User: What surface does this nanobody cover on its target, a DUF3224 domain-containing protein?

Target: MSHQASGTFTVSITPVPPAEGAAADLHGRMTLSKTFHGGLTGTGEGEMLGSMGPNQSGAYVAMERVRGALDGHEGTFLLVHRGIMDRGAQDLSITVVPGSGTGALEGLVGVFHLTIADGEHRYVLDYTLPAE

Starting nanobody: EVQLVESGGGLVQPGGSLRLSCAASGFTLSDYSMSWVRQAPGKGLEWVSYINSDDGKTNYADSVKGRFTISRDNSKNTLYLQMNSLRAEDTASYYCARLDQDGPFYDVWGQGTLVTVSS

Backbone model:
């Protein structure tokens, strides 16, 4: 049985300086930190790799660990991100990594949808859990 | 309309100093992490420095650490880069860029200001 959890989050994304001796390319690595509110509560912490230029074009991938509760089910899970921006148009895919759920979230499968409404970061997580 | 406009570039002798400004309009500067990025003639883009929107922490590329200082004046909605002890390798067009809150992209860029370090 599929379920939806929705809410908002805040996010901070921080560029990581290149490793010593590496070329100082434009932001090969970043970290992210989120705080979730609503049906999903808790925090997200992650690492990102990306390429970005002045033409509002680029791409990123990320791995994010979420710790908290999903509709009262406590545990952790991973989100995998793939984002592409092409001259300002975004194509973003965020999915629960299969097999990553722990605690009450074991067996979690889902797709995380981001919507910007009225300047807010809003999400809908479509998910399933075993024996639901 | 969201814009970033850099100024303060010019010709300077090695060992000299310049202060670059980046005036933001159409958004509140302090709501966004901001970076300085430079491009030497014929080279790719090089990240120089950034300031975090949430806690104001700063970070610098090794090549400029100890010589450059990023700062902002929220009352003027302006980002700064103080460049001291300038070297020939600092010659570049310098851009300010706004980090998108939704992803790891710089979604607004200025036009750039040229800094030339030469005897």
């Amino acid at each position: 049985m599929s379920h939806q959890a929705s809410g908002t989050f805040t996010v901070s994304i921080t560029p990581v300086p290149p490793a010593e001796g590496a070329a100082a390319d434009l932001h090969g690595r970043m970290t992210l930190s989120k705080t979730f509110h609503g049906g999903l509560t808790g925090t997200g912490e992650g690492e990102m790799l990306g390429s970005m230029g002045p033409n509002q074009s680029g791409a990123y991938v990320a791995m994010e660990r979420v710790r908290g509760a999903l509709d009262g089910h406590e545990g952790t899970f991973l989100l995998v991100h793939r984002g592409i921006m092409d001259r300002g148009a975004q194509d973003l895919s965020i999915t629960v990594v299969p097999g990553s759920g722990t605690g009450a979230l074991e067996g979690l499968v889902g797709v995380f949808h981001l919507t910007i409404a009225d300047g807010e970061h809003r999400y809908v997580l479509d998910y399933t859990l075993p024996a639901e | 309309e969201v814009q970033l406009v850099e100024s303060g570039g010019g010709l300077v002798q090695p060992g000299g100093s310049l202060r670059l400004s980046c005036a933001a309009s159409g958004f509140t500067l302090s709501d966004y992490s901001m970076s300085w990025v430079r491009q030497a003639p014929g080279k790719g883009l090089e990240w120089v420095s950034y300031i975090n929107s949430d806690d104001g922490k700063t970070n610098y590329a090794d090549s400029v650490k100890g010589r450059f200082t990023i700062s902002r004046d929220n009352s003027k909605n302006t980002l700064y880069l103080q460049m001291n002890s300038l070297r020939a390798e600092d010659t570049a067009s310098y851009y300010c860029a706004r980090l998108d809150q939704d992803g790891p992209f710089y979604d607004v860029w200025g036009q750039g200001t040229l800094v030339t370090v030469s005897s």

Model: It covers a largely hydrophobic face of strands and adjoining loops, using CDR3, CDR2 and part of its framework. All structures and binding outcomes here are computed, and none has been measured. Numbering runs sequentially along each chain, without an antibody scheme. Each step changes the parent, the best design so far.

User: Binder Tyr50 lies against target Thr14 and Pro15, while binder Asp102 touches target Ile116 and hydrogen-bonds to His121. Rate Tyr50 to Phe with Asp102 to Ile: helps, hurts, or neutral?

Model: It helps in the prediction, and both changes carry forward. Phe50 keeps the same partners, while Ile102 gives up the hydrogen bond and rests on target Leu114 and Ile116. A hydrocarbon plausibly suits that patch better than a charge, though neither change is tested alone.

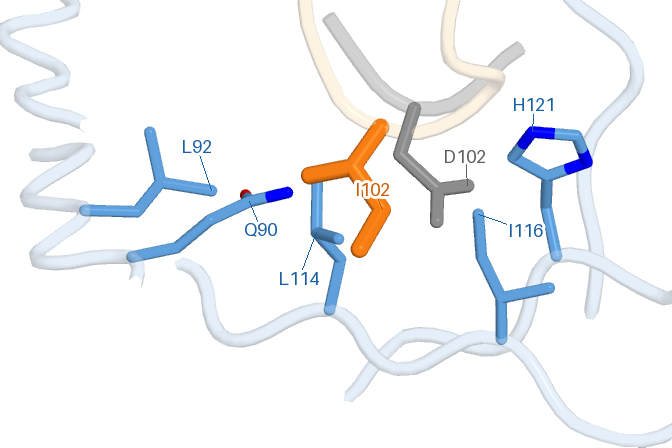
Asp102 to Ile near target Leu114, Ile116 and His121, with the old side chain gray, the new one orange and target residues blue. Each close-up shows one of several predicted models, with close polar atoms joined by dashes; the text follows the consensus of the predictions, so the two can differ.

User: Binder Asp100 hydrogen-bonds to target Gln90, Ile102 meets target Leu114 and Ile116, and Phe105 covers target Gly58, Ala59, Tyr60 and Met85. With Asp100 to Lys, Ile102 to Pro and Phe105 to Glu, is binding tighter or looser?

Model: Far looser, as modelled, so the parent stays. No reliable binding arrangement emerges. Glutamate on a hydrophobic patch or proline constraining the loop could each be costly.

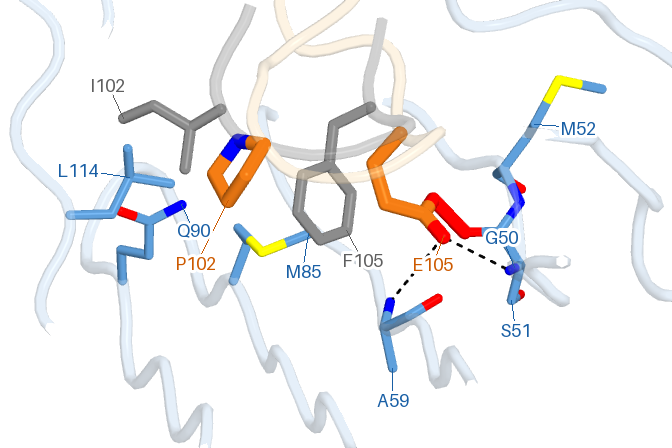
Phe105 to Glu and Ile102 to Pro, with target Met52, Ala59, Met85 and Leu114.

User: What would you anticipate from Ser33 to Asp, Ile102 to Asp and Tyr106 to Ser? Ser33, in CDR1, grazes target Ile13, Ile102 contacts target Leu114 and Ile116, and Tyr106 leans on target Met52.

Model: A large predicted decline. The variant cannot be placed with confidence, but adding charges while removing hydrophobic bulk probably suits this face poorly.

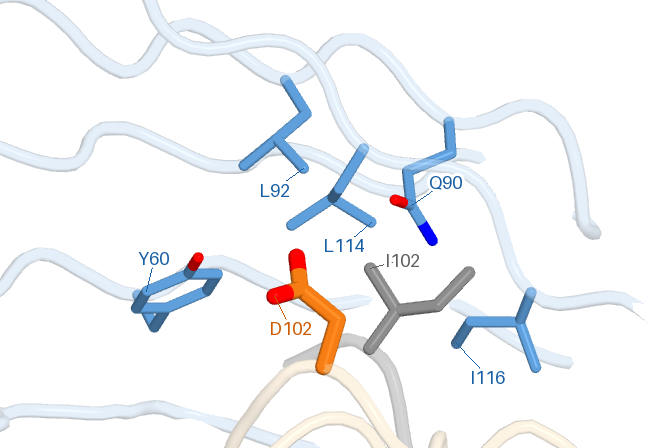
Ile102 to Asp, with target Leu92, Leu114 and Ile116.

User: In CDR2, Asn59 hydrogen-bonds to the backbone of target Pro15. Does Asn59 to Ile help, hurt, or do neither?

Model: It is predicted to help, and Ile59 joins the parent. It lies against target Thr14, Pro15 and Pro17, suggesting that nonpolar contact along this proline-rich stretch is worth more than the hydrogen bond.

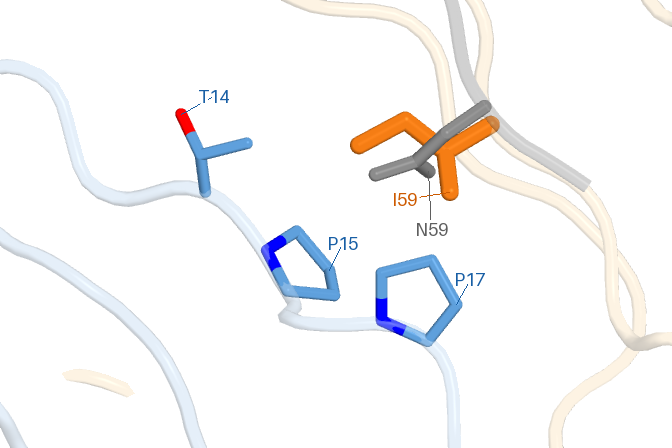
Asn59 to Ile, with target Thr14, Pro15 and Pro17.

User: Binder Asn52 hydrogen-bonds to target Ser12 and Thr14. Is the Asn52 to Asp variant tighter or looser?

Model: Neither; computed affinity roughly matches the parent, which keeps Asn52. Aspartate only brushes those residues, so the hydrogen bonds may add little over bonding to water.

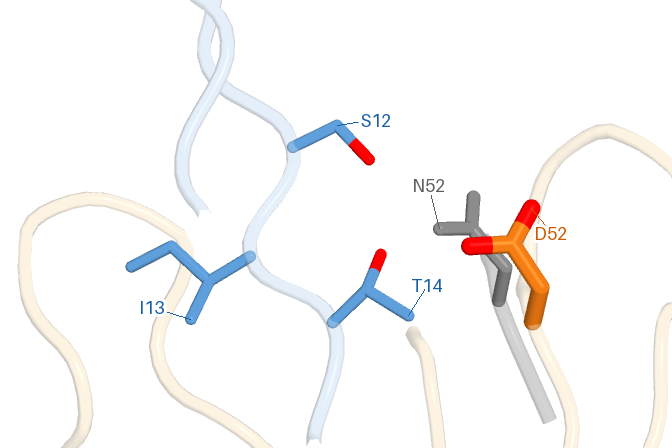
Asn52 to Asp, with target Ser12, Ile13 and Thr14.

User: Lys57, in CDR2, has no lasting contact with the target. What would you expect from Lys57 to Ala?

Model: Essentially no change in predicted binding, so Lys57 stays. Alanine makes no lasting contact either. Binder Trp47 loses touch with target Pro15, and binder Asn52 loses its bond to target Ser12, apparently at little cost.

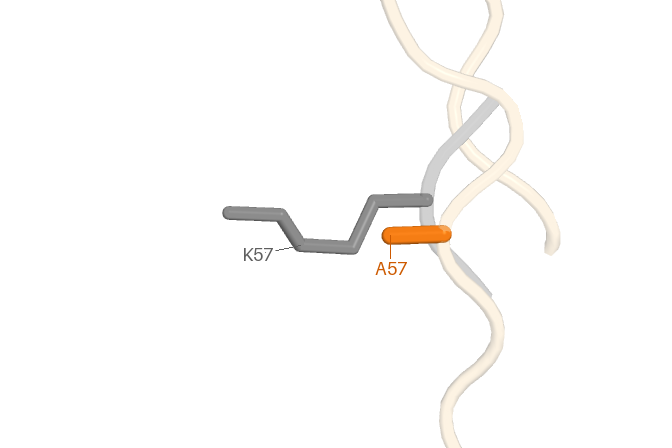
Lys57 to Ala, with no target residue close enough to draw.

User: Binder Phe50 rests on target Thr14 and Pro15, and Ile102 on target Leu114 and Ile116. How do you rate Phe50 to Ala with Ile102 to Trp?

Model: It hurts predicted binding and is dropped. Ala50 reaches only Pro15. Trp102 keeps isoleucine's partners, adding target Gln90 and a backbone hydrogen bond to His121. Binder Leu99 gains target Met30, while binder Asp100 loses its bond to Gln90. The added contacts may not repay removing one ring and accommodating a larger one elsewhere.

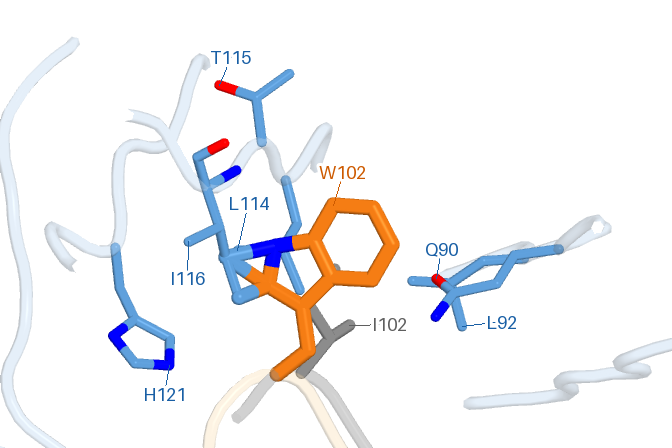
Ile102 to Trp, with target Gln90, Leu114, Ile116 and His121.

User: Binder Asp100 bonds to target Gln90, Pro104 nestles against target Met30, Met48 and Tyr60, and Asp107 makes a backbone hydrogen bond to target Gln56. Tighter or looser with Asp100 to Gln, Pro104 to Tyr and Asp107 to Val?

Model: Much looser in the prediction, with no dependable complex to inspect. Tyrosine may be too large for the proline's site, but the other changes could share the blame.

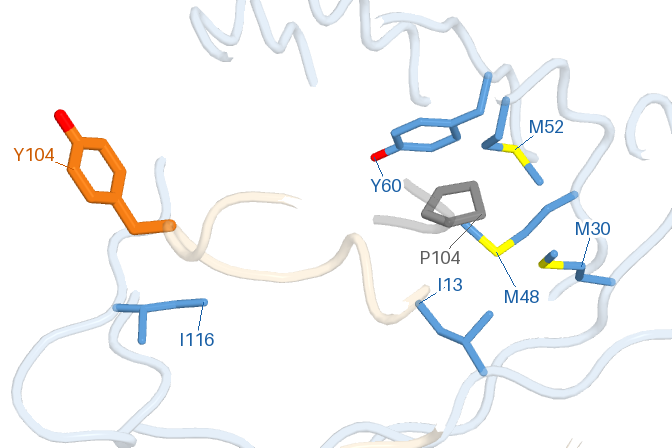
Pro104 to Tyr, laid onto the parent's pose, with target Met30, Met48 and Tyr60.

User: What do you anticipate from Asp54 to Asn, Pro104 to Arg and Tyr106 to Asn? Asp54 skims target Val11 and Ser12, Pro104 meets target Met30, Met48 and Tyr60, and Tyr106 touches target Met52.

Model: A decline in modelled binding. Asn54 and Asn106 keep those partners, while Arg104 loses Met30 and hydrogen-bonds to target Gln90, which binder Asp100 releases. Binder Gln101 and Ile102 gain contact with target Ile116 and His121 respectively, and binder Leu99 leaves target Ile13. A long, charged side chain probably fits poorly among the methionines, though it is not tested alone.

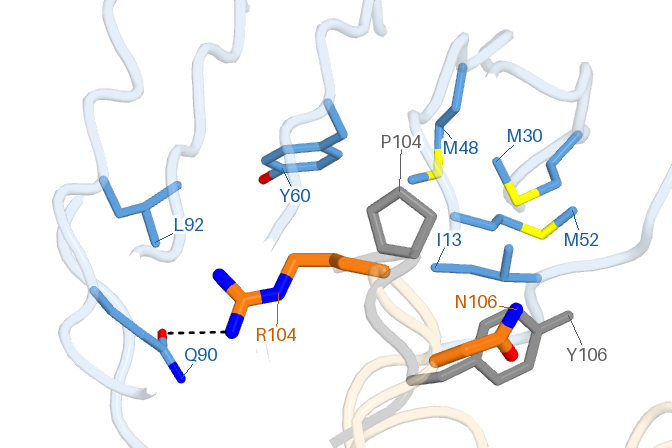
Pro104 to Arg and Tyr106 to Asn, with target Met48, Met52, Tyr60 and Gln90.

User: Binder Phe50 and Ile59 share target Thr14 and Pro15, Ile59 also reaches Pro17, and binder Ile102 meets target Leu114 and Ile116. Rate Phe50 to Tyr, Ile59 to Asn and Ile102 to Phe.

Model: The set hurts, as computed, and the parent stands. Tyr50 holds its contacts, but Asn59 only grazes the prolines and Phe102 keeps just Leu114. Binder Asp100 loses its bond to target Gln90. Thinner packing seems to outweigh any relief from binder Asp62 no longer sitting near the like-charged target Glu20.

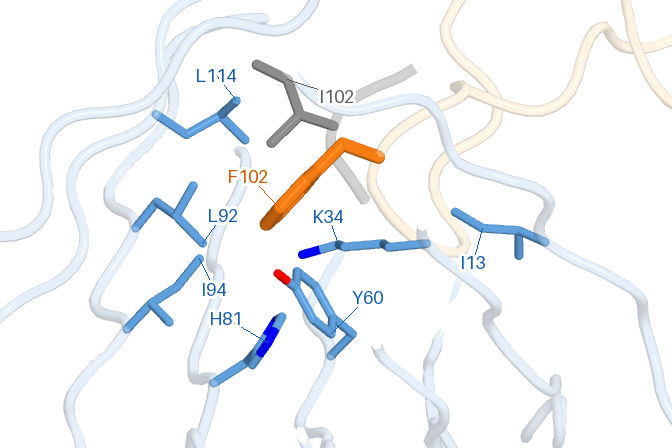
Ile102 to Phe, with target Tyr60, Leu92 and Leu114.

User: Binder Asp100 bonds to target Gln90, Gln101 has a backbone hydrogen bond to target His121, and Tyr106 lies on target Met52. Do Asp100 to Gly, Gln101 to Arg and Tyr106 to Leu tighten or loosen binding?

Model: They tighten predicted binding, and all three enter the parent. Gly100 has no stable contact, and Leu106 keeps Met52. Arg101 retains the backbone bond and also lies against target Ile116 and His121. That packing may contribute, but the credit belongs to the set.

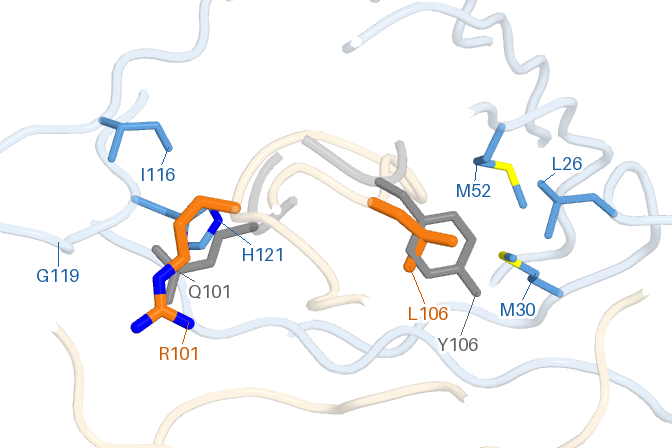
Gln101 to Arg and Tyr106 to Leu, with target Met52, Ile116 and His121.

User: Binder Asp54 brushes target Ser12, and Phe105 sits among target Met52, Gly58, Ala59, Tyr60, Ile84 and Met85. What would follow from Asp54 to Phe with Phe105 to Arg?

Model: A steep predicted decline, with no trustworthy placement on the target. As in the step with glutamate, a charge replaces a well-surrounded aromatic ring. That is the likely cause, although neither step isolates it.

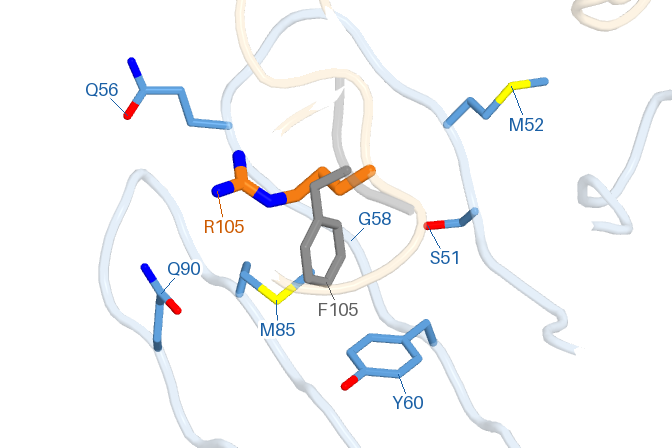
Phe105 to Arg, with target Met52, Gly58, Tyr60 and Met85.

User: In CDR3, Leu99 only just reaches target Ile13. Is Leu99 to Gln helpful, harmful, or neutral?

Model: Helpful, by the prediction, and Gln99 is kept. It hydrogen-bonds to the backbone of Ile13, and binder Ile59 picks up contact with target Thr14. Even a hydrophobic residue has polar backbone groups, which an amide can probably use where leucine cannot.

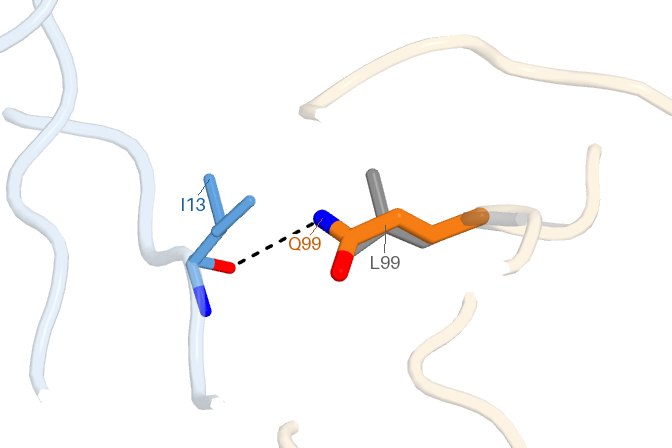
Leu99 to Gln, with target Ile13.

User: Binder Asp54 lightly contacts target Val11 and Ser12. Is Asp54 to Thr tighter or looser than the parent?

Model: Neither; expected affinity is about the same, and Asp54 remains. Threonine makes no persistent contact, which suggests a peripheral position.

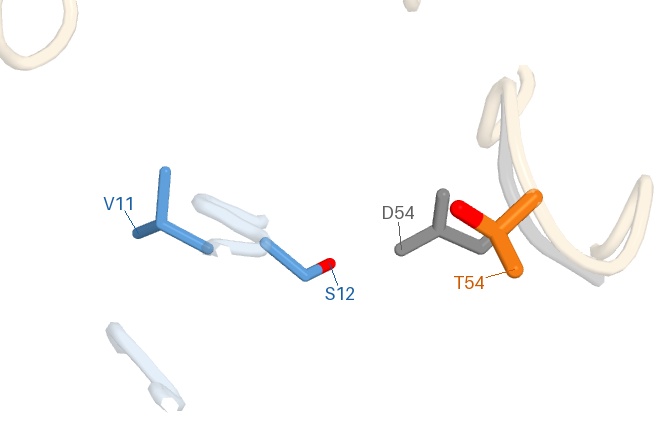
Asp54 to Thr, with target Val11 and Ser12.

User: Binder Pro104 contacts target Met30, Met48, Met52 and Tyr60, while Asp107 skims target Gln56. What would you anticipate from Pro104 to Phe with Asp107 to Leu?

Model: A large decline in computed binding. Phe104 retains only Met52, and Leu107 meets target Met85. Binder Leu45, Ile59 and Ile102 lose target Pro54, Thr14 and Gln90 respectively. Such scattered losses suggest that the nanobody shifts, perhaps because phenylalanine cannot fit where proline does.

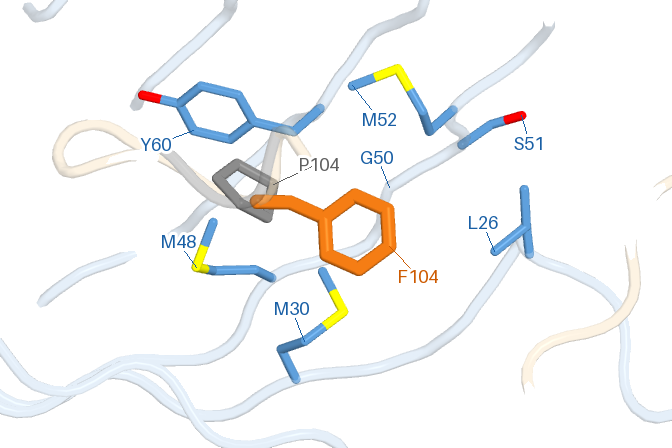
Pro104 to Phe, with target Met30, Met48, Met52 and Tyr60.

User: Binder Ile59 touches target Thr14 and Pro17, and Arg101 lies on target Ile116 and His121, with a backbone bond to the latter. Rate Ile59 to Trp with Arg101 to His.

Model: It hurts badly in the prediction. Trp59 touches only target Pro15, and His101 keeps both partners but loses the bond. Binder Trp47 gains target Met52, hinting that the interface rearranges, possibly around the bulkier residue at 59.

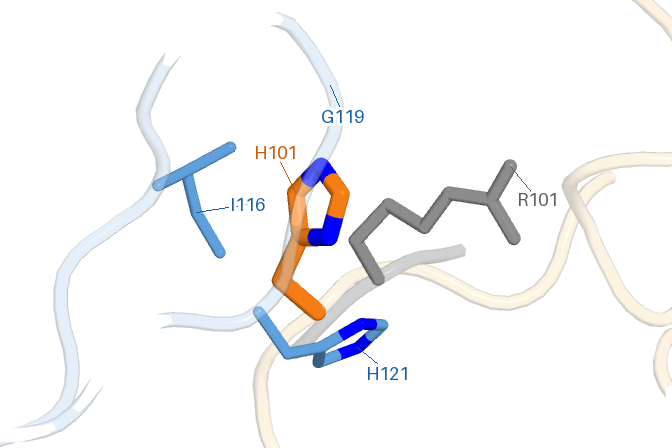
Arg101 to His, with target Ile116, Gly119 and His121.

User: The parent's Arg101 still has those contacts with target Ile116 and His121. What would you expect from Arg101 to Ser?

Model: A predicted decline, so arginine stays. Serine keeps Ile116 and the backbone bond but no longer lies against His121, suggesting that arginine's reach matters.

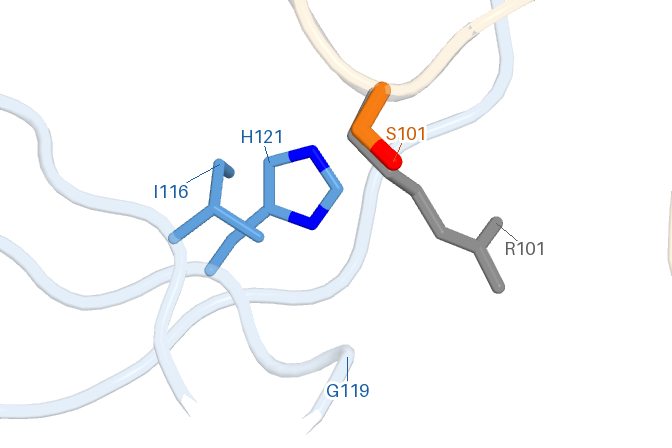
Arg101 to Ser, with target Ile116, Gly119 and His121.

User: Which design comes out best overall?

Model: It carries Tyr50 to Phe, Asn59 to Ile, Leu99 to Gln, Asp100 to Gly, Gln101 to Arg, Asp102 to Ile and Tyr106 to Leu. It is predicted to bind far better than the start, with a confidently modelled interface.

Final nanobody: EVQLVESGGGLVQPGGSLRLSCAASGFTLSDYSMSWVRQAPGKGLEWVSFINSDDGKTIYADSVKGRFTISRDNSKNTLYLQMNSLRAEDTASYYCARQGRIGPFLDVWGQGTLVTVSS

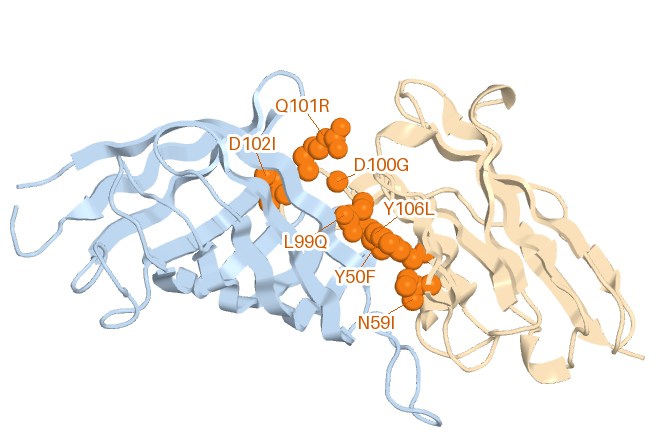
The final complex, with the target pale blue, the binder pale orange and side chains that differ from the start as orange spheres.

User: What does this target want from a binder?

Model: The predictions favor a hydrophobic CDR3 of closely fitting shape: isoleucine at 102 against target Leu114 and Ile116, compact proline at 104 among target Met30, Met48, Met52 and Tyr60, and phenylalanine at 105 over target Gly58, Tyr60 and Met85. Leucine at 106 suffices to cover target Met52. Around that core, they favor glutamine at 99 to reach the backbone of target Ile13, and a long arginine at 101 along target His121.

In CDR2, they favor Phe50 and Ile59 on the target's stretch from Thr14 to Pro17, while binder positions 52, 54 and 57 tolerate the single changes tried. Framework Val37, Leu45 and Trp109 gather around target Leu26, and framework Trp47 meets target Pro15, Pro17 and Ala24, though no step varies them.

The predictions disfavor designs with a charge at binder 102, 104 or 105, large rings at 59, 102 or 104, or serine at 101. Apart from the serine, those warnings rest on combined changes, so they are less certain for any one position.